The starting design was a helical minibinder of 80 residues, set against a class 3 adenylate cyclase from Actinomycetes.

Target sequence: MDTSADVPRHRAIVAVDIEDSTKRTNSVRTRLRTVLFELLDEALAAGGIGRKHRDPFVDRGDGALCLIRPFDQLPKTLLLTTVVPALAVLLEKHAESRPELAFRLRVAVHAGEVHRDSRASYGEDVDIACRLVDAPELKRRLRETTAPLALAVSQEIHRAVVRHGYPGIDRAAFTQAVHIKLGEERLRGWLYTPEAGEPEEGLTA

Starting binder sequence: MSKKERKKEIKKSLDELIKLVKSAEDGGLNSYGIAIYLKRIMRQYGFKSLEEAKEFIKKNFDGDKLEELKSFLRIAKKIS

Modelled complex:
């Protein structure tokens, strides 16, 4: 039974889109989508986020929304310290093993109130995440780097997490560069790219 | 940042890793997540090698925490 009057639930929101998917044939896009959902599962699992900790993925065609339920053992910092970095490594490993199916991602991280009925997840905070992942500034940042992904975080995530410099998060690596419009409001976003091929000699035995 | 403050922040980061692995429910970081988290902390605070990180851990932790962090370092070495 449809309960469209349900109140919203708080979610951390990770939106992802495949770079330049429309430049691929439909058969390739089908295979990329299969890989995308597999890598998302693995990246979330690296951060301790299993299926019981999230809603089913929201399929966006050549992208997805990951809607993560609030649990004390799963702080939002995990998305930036572990999940997104794991996704970057997984994308690199995939590109090495299957170069013909290599792809990169735009990623956006937000949190807020999400509405859900029998048909969709929706609401202003979903719109914010989607606008961030589609932002021209994020698209440009990805084009200008060799990293496997580029990340935009919302003003909410920057205010609540990034600027405080919690363990594993370097605030100086995030640059205010995204501006999105939602109705009459103008919202800000911060960009980050993981360093591709960076660690010369840090962490080898 | 002072040497004392840096040390305190590294210790807090490693304590947080222990908590993230010890989930109260099913879940918690898997081996891949442990390696990712550790390598980010080491990069953030300028550790040049796993050996340097191991020496820091031996100086600043004892008991169960020391043994847990040593096992995490072994995991990170195997995965890299």
């Amino acid at each position: 039974m449809d309960t469209s009057a349900d109140v919203p639930r708080h979610r951390a929101i990770v939106a992802v889109d495949i770079e330049d998917s429309t430049k691929r044939t439909n058969s390739v896009r089908t295979r990329l989508r299969t890989v995308l959902f597999e890598l998302l599962d693995e990246a979330l699992a690296a951060g301790g986020i299993g299926r019981k900790h999230r809603d089913p993925f929201v399929d966006r065609g050549d992208g997805a929304l990951c809607l993560i339920r609030p649990f004390d053992q799963l702080p939002k910092t995990l998305l930036l310290t572990t999940v997104v970095p794991a996704l970057a490594v997984l994308l690199e490993k995939h590109a090495e093993s299957r170069p013909e199916l290599a792809f990169r991602l735009r990623v956006a991280v937000h949190a807020g109130e999400v509405h859900r009925d029998s048909r969709a997840s929706y609401g202003e905070d979903v719109d914010i995440a989607c606008r961030l992942v589609d932002a021209p500034e994020l698209k440009r940042r990805l084009r200008e780097t060799t990293a496997p992904l580029a990340l935009a975080v919302s003003q909410e995530i920057h205010r609540a997490v990034v600027r405080h410099g919690y363990p594993g998060i370097d605030r100086a690596a995030f640059t205010q560069a995204v501006h999105i419009k939602l109705g009459e409001e103008r919202l800000r976003g911060w960009l980050y790219t993981p360093e591709a091929g960076e660690p010369e000699e840090g962490l080898t035995a | 940042m002072s040497k004392k403050e840096r040390k305190k922040e590294i210790k807090k980061s490693l304590d947080e890793l222990i908590k993230l692995v010890k989930s109260a429910e099913d879940g918690g970081l898997n081996s891949y997540g442990i390696a990712i988290y550790l390598k980010r902390i080491m990069r953030q605070y300028g550790f040049k090698s796993l050996e340097e990180a191991k020496e820091f851990i031996k100086k600043n932790f004892d008991g169960d925490k020391l043994e847990e962090l040593k096992s995490f370092l072994r995991i990170a070495k195997k995965i890299s």

Every structure and outcome here was computed, and none comes from a measurement of binding.

The binder's second helix supplied most of the interface. Its Y32, I36 and Y37 lay along a largely nonpolar stretch of target helix, from T81 to L90. Binder R40 and Q44 hydrogen-bonded to the backbone of target G168, in the loop spanning G165 to D170, and R40 also bonded to target T81 and Y192. From the first helix, binder S13 met target P167 and binder L20 met target P75 and L78. Between the two helices, binder D26 formed a salt bridge with target K52.

Each round edited the working design, meaning the best so far, and was compared with it.

## Round 1: L20R+N30T

Binder L20 rested against target P75 and L78, while the loop residue N30 only grazed target A45 and A46. The L20R+N30T pair was predicted to underperform the working design by a wide margin, and was dropped.

The variant had no reliable placement on the target, leaving no contacts to explain the result. The loss could not be assigned to either edit alone.

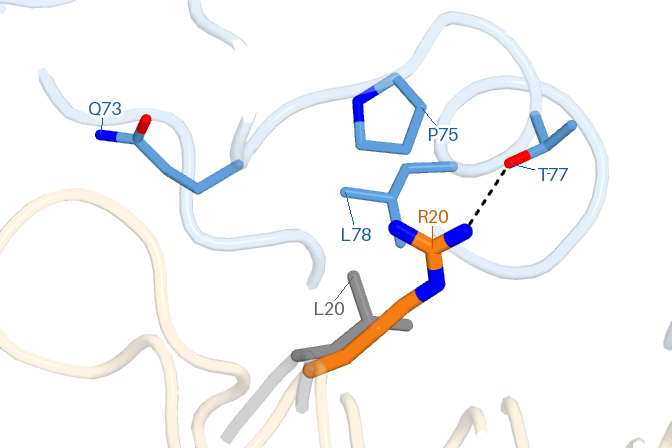
L20R near target Q73, P75 and L78, with the old side chain in gray, the new one in orange and target residues in blue. Throughout, dashed lines are the polar contacts of just the one model drawn; a bond that most other predictions lack is treated as absent in the text.

## Round 2: G33W+S49Q

Binder G33, in the second helix, lightly touched target A46 and T82, and S49 brushed target G202. Predicted binding by the G33W+S49Q variant trailed far behind that of the working design, so neither edit was kept.

No dependable pose emerged. Glycine lets a helix approach a surface closely, and tryptophan may not have fitted there, although S49Q could have contributed.

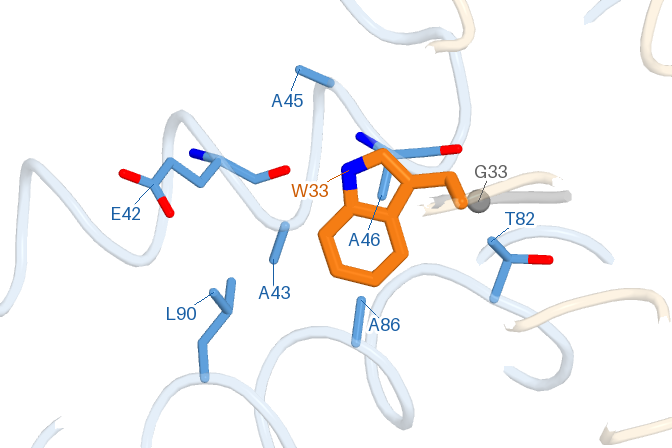
G33W beside target A46, T82 and A86, with the variant laid onto the earlier design's pose.

## Round 3: I36L

Binder I36 sat against target T82 and A86. As a result of I36L, much predicted affinity was lost, and the edit was discarded.

The binding arrangement became uncertain. Leucine and isoleucine are equal in size and similarly hydrophobic, but leucine branches farther from the backbone. This spot therefore seemed sensitive to shape.

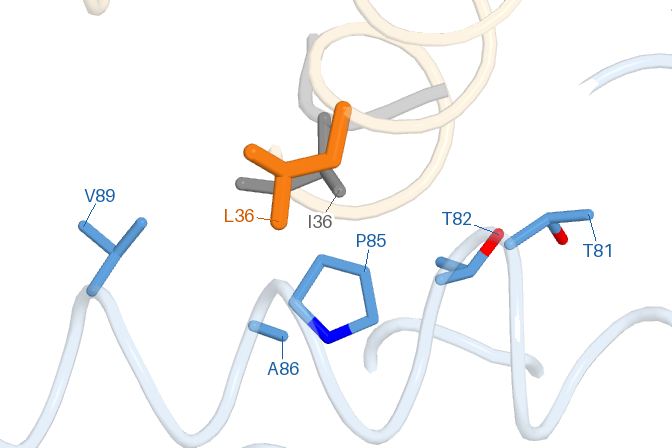
I36L among target T81, T82, P85, A86 and V89.

## Round 4: Q44R+L50V

Binder Q44 lay against target G168 and hydrogen-bonded to its backbone. L50, in the third helix, skimmed target G202 to T204. Once Q44R+L50V was introduced, the design became a far weaker binder in the prediction, and the pair was set aside.

Again the complex could not be modelled with confidence. Glutamine's amide can both donate and accept hydrogen bonds, and the longer, charged arginine may have matched the target loop poorly. L50V was not tested separately.

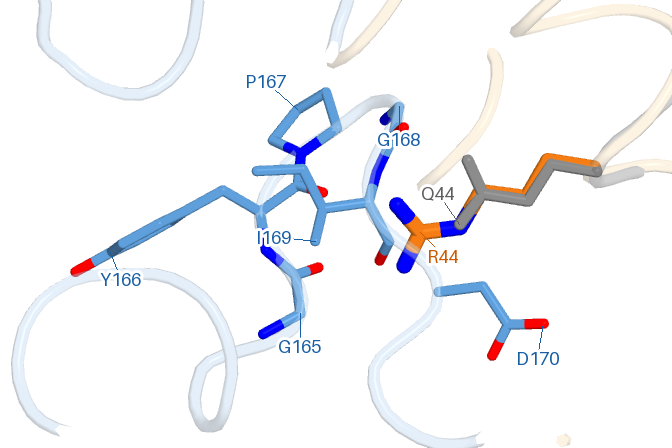
Q44R by the target loop from G165 to D170, with the variant laid onto the earlier design's pose.

## Round 5: I36V+Y37F

Binder I36 touched target T82 and A86, and its neighbor Y37 leaned on target T81. The I36V+Y37F set was predicted to outperform the working design and took its place.

V36 now met target P85 and A86, while F37 spanned target T81 and P167. Binder E16 and R43 reached target P167 and E195 respectively. Binder Q44 added a hydrogen bond to the backbone of target I169, and R40 lost its bond to target T81.

Valine keeps the early branch that leucine lacks, and phenylalanine sheds a hydroxyl that is costly to bury. Either might have helped the helix settle.

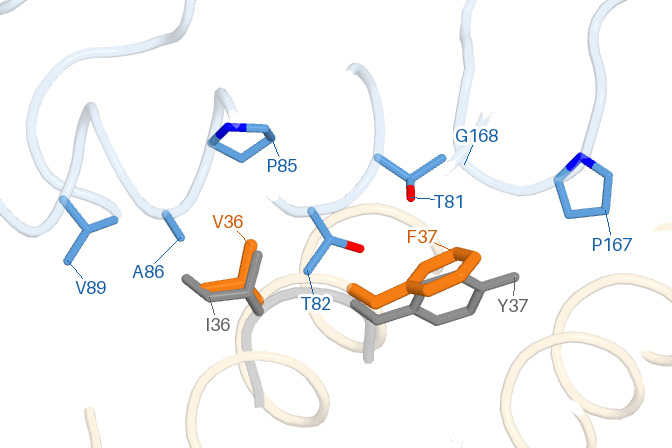
I36V+Y37F against target T81, P85, A86 and P167.

## Round 6: L20R+R40Q

Binder L20 contacted target P75 and L78. R40 lay on target T81 and P85, hydrogen-bonding to target Y192 and the G168 backbone. Modelled binding by the L20R+R40Q variant far surpassed that of the working design, and both edits were carried forward.

R20 stayed against target L78 and bonded to the backbone of target Q73. Q40 nestled against target T81, P85 and G168, keeping the bond to Y192. Binder D26 and R43 gained hydrogen bonds to target H53 and Y192 respectively, while binder Y32 and M42 lost some packing.

Arginine can pack with its stem and bond with its tip, which may have suited position 20, and a shorter, neutral residue may have fitted better at 40. Neither was isolated. L20R had also appeared in round 1, so its effect apparently depended on the surrounding sequence.

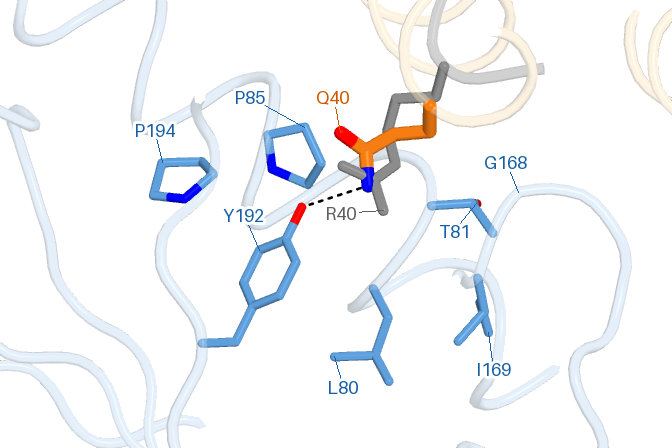
R40Q near target T81, P85, G168 and Y192.

## Round 7: G28A+N30T

In the binder loop, G28 grazed target A45 through G48, and N30 now rested on target A46. As a result of G28A+N30T, predicted affinity was neither gained nor lost, and the working design stood.

A28 stayed at the fringe. T30 kept the contact with target A46 and added a hydrogen bond between their backbones, while binder F37 lost target G168 and binder R43 lost target E195. These shifts may have cancelled out. Both edits from round 1 had now been tolerated in other settings.

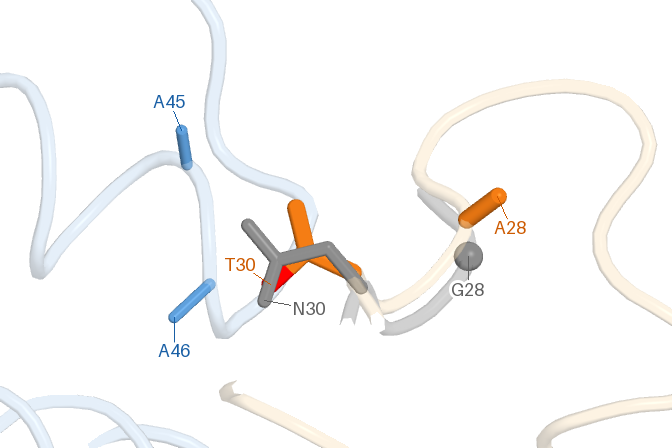
G28A+N30T next to target A45 and A46.

## Round 8: Y32L

Binder Y32 lay against target V89 and L90. Once Y32L was introduced, the design became a tighter predicted binder, and the edit was adopted.

L32 held those contacts and also reached target A46 and A86. Binder Q40 switched its hydrogen bond from target Y192 to the G168 backbone. Binder K39 met target L203, and R43 drew away from target Y192 and T193.

The patch under position 32 is entirely aliphatic, and leucine probably filled it better than a flat ring with a polar tip. Here a single edit could take the credit.

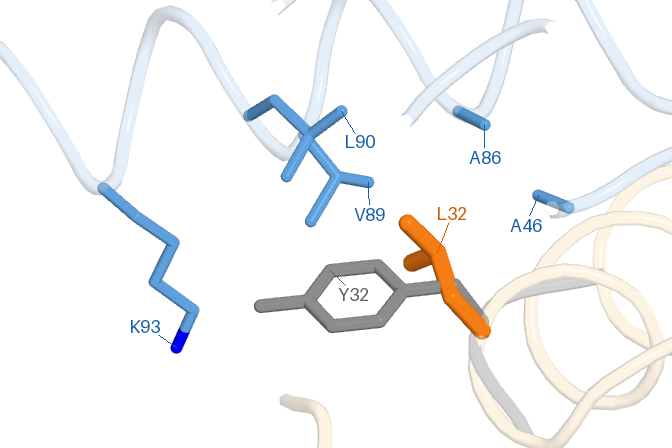
Y32L amid target A46, A86, V89 and L90.

## Round 9: D64E

Binder D64, in the fourth helix, had no lasting contact with the target. D64E was predicted to match the working design and was not retained.

E64 also stayed clear of the target, so a slightly longer side chain of the same charge presumably had little to affect.

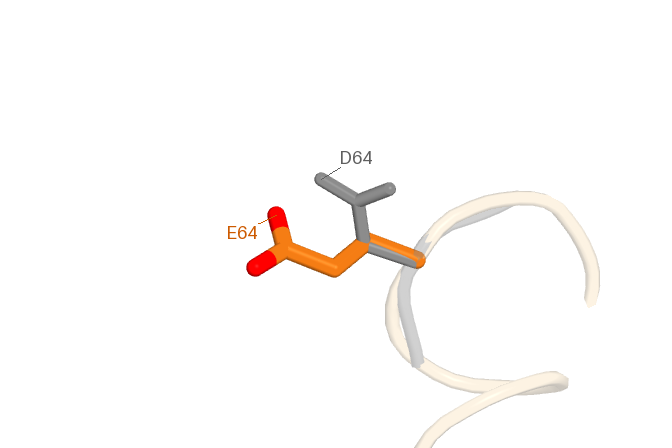
D64E, with no target residue close enough to be drawn.

## Round 10: G27T+S71K

Binder G27 lightly met target G47, G48 and L74, whereas S71 lay off the interface. Computed binding by the G27T+S71K variant resembled that of the working design, which remained unchanged.

T27 settled against target Q73 and L74, but binder D26 lost its hydrogen bond and packing with target H53. K71 found no partner. The loop seemed to exchange one foothold for another.

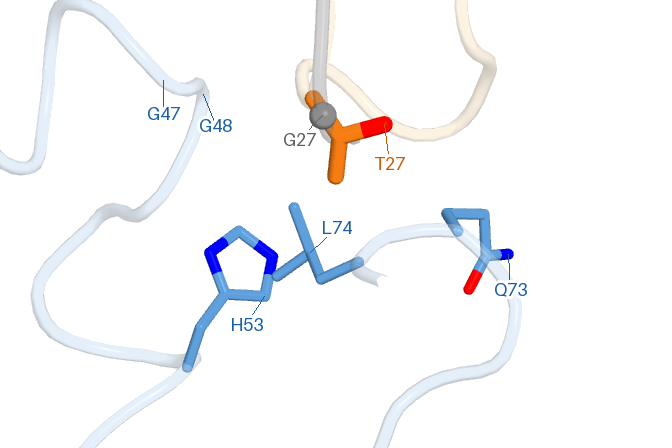
G27T near target H53, Q73 and L74.

## Round 11: I79L

Binder I79 had a hydrogen bond to target K93 that involved the backbone. With I79L, expected affinity neither rose nor fell appreciably, and the edit was left out.

L79 only brushed target K93, and binder K39 slipped off target L203. These peripheral contacts evidently mattered little. The same swap had been very costly at position 36, in the middle of the interface.

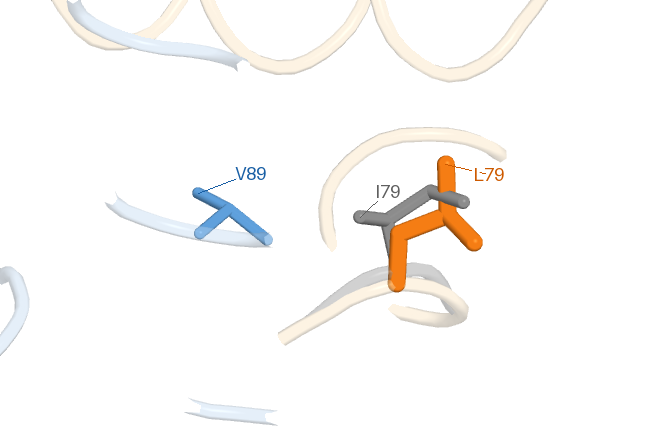
I79L near target V89.

## Round 12: G27A+Q44A

Binder G27 skirted target G47, G48 and L74. Q44 by now hydrogen-bonded to the backbone of target G165, Y166, G168 and I169, and lay against D170 as well. Once G27A+Q44A was introduced, the design became a much weaker predicted binder, and the pair was rejected.

A27 met target L74, but A44 retained only a faint touch on target D170. Binder D26 lost target H53, and binder F37 lost target G168.

Those last two losses had been tolerated in earlier rounds, so the likelier cause was removal of the amide that held the target loop. That reading fits round 4, although position 44 was never edited alone.

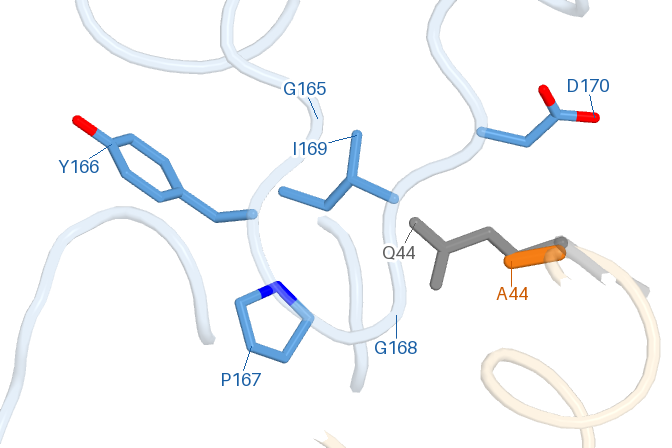
Q44A facing the target loop from G165 to D170.

## Round 13: K19R+G27T

Binder K19 had no steady partner on the target, and G27 sat just within reach of target G47, G48 and L74. The K19R+G27T set stood level with the working design in the prediction and was not carried forward.

R19 remained off the interface. T27 lay against target H53, Q73 and L74, while binder D26 again lost H53, suggesting the same even exchange as in round 10.

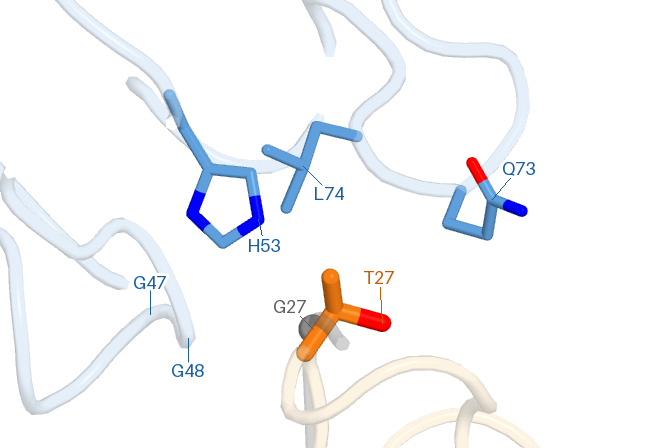
G27T alongside target H53, Q73 and L74.

## Round 14: A76P

Binder A76, in the fourth helix, made no persistent contact with the target. Predicted binding by the A76P variant trailed that of the working design, so alanine stayed.

P76 made no contact either, but others shifted. Binder Q40 traded the target G168 backbone for Y192, and R43 returned to target Y192 and T193. Binder I79 lost its bond to target K93, and D26 lost its packing on target H53.

Proline lacks the backbone hydrogen needed for helical bonding, so it may have distorted the helix and disturbed the interface indirectly.

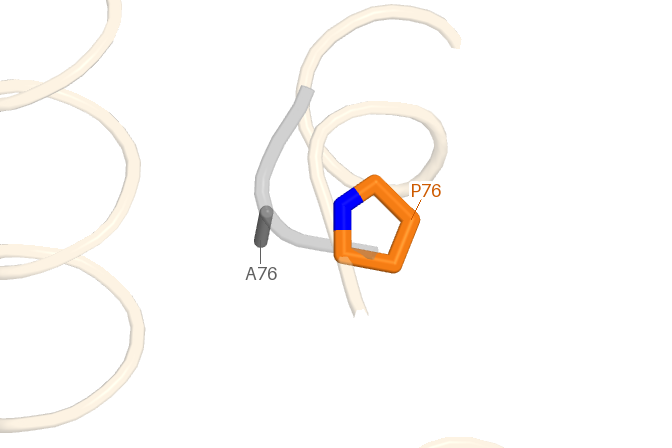
A76P, with no target residue near enough to be shown.

## Round 15: E16Y+Q40E

Binder E16 rested on target P167. Q40 lay against target T81, P85 and G168 and bonded to the G168 backbone. As a result of E16Y+Q40E, modelled affinity was essentially unchanged, and neither edit was kept.

Y16 still met target P167. E40 preserved the packing but lost the hydrogen bond, and binder K39 left target L203. Glutamate has nearly the shape of glutamine, so fit may have mattered more than that bond, unless Y16 offset a loss.

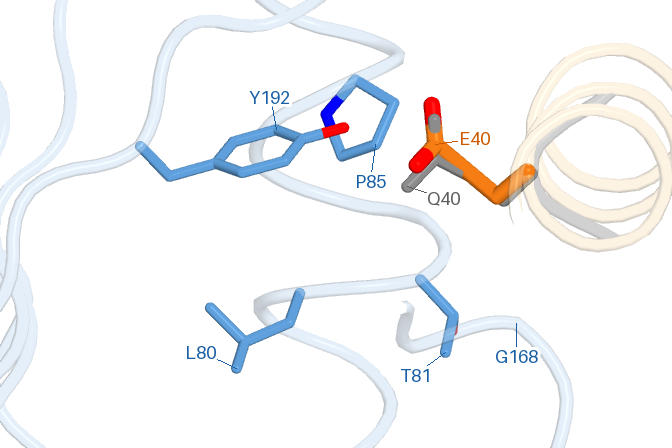
Q40E near target T81, P85, G168 and Y192.

## What the predictions favor

The best design overall came from round 8 and carried L20R+Y32L+I36V+Y37F+R40Q. It was predicted to bind far better than the start, with a confidently modelled interface.

Final binder sequence: MSKKERKKEIKKSLDELIKRVKSAEDGGLNSLGIAVFLKQIMRQYGFKSLEEAKEFIKKNFDGDKLEELKSFLRIAKKIS

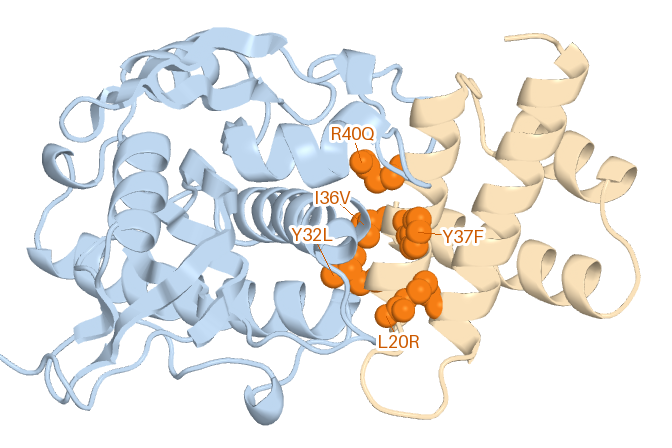
The whole final complex, with the target in pale blue, the binder in pale orange and side chains that differ from the start as orange spheres.

The predictions favor a closely fitted second helix with a nonpolar face. Binder position 32 preferred leucine to tyrosine over target A46, A86, V89 and L90. A compact valine at 36 against target T82, P85 and A86 did well together with phenylalanine at 37 against target T81 and P167.

At the target's G165 to D170 loop, they favor medium-length polar side chains on the binder: glutamine at 44 to bond with the backbone, and glutamine, or possibly glutamate, at 40. Binder R20, alongside Q40, offered a useful reach to target Q73 and L78, and binder D26 supplied a complementary charge for target K52.

The predictions argue against leucine at binder position 36 and proline at 76. On the evidence of paired edits, they also discourage bulk at 33 and replacing glutamine at 44. Extra contacts from the binder loop and conservative swaps away from the interface brought no predicted gain.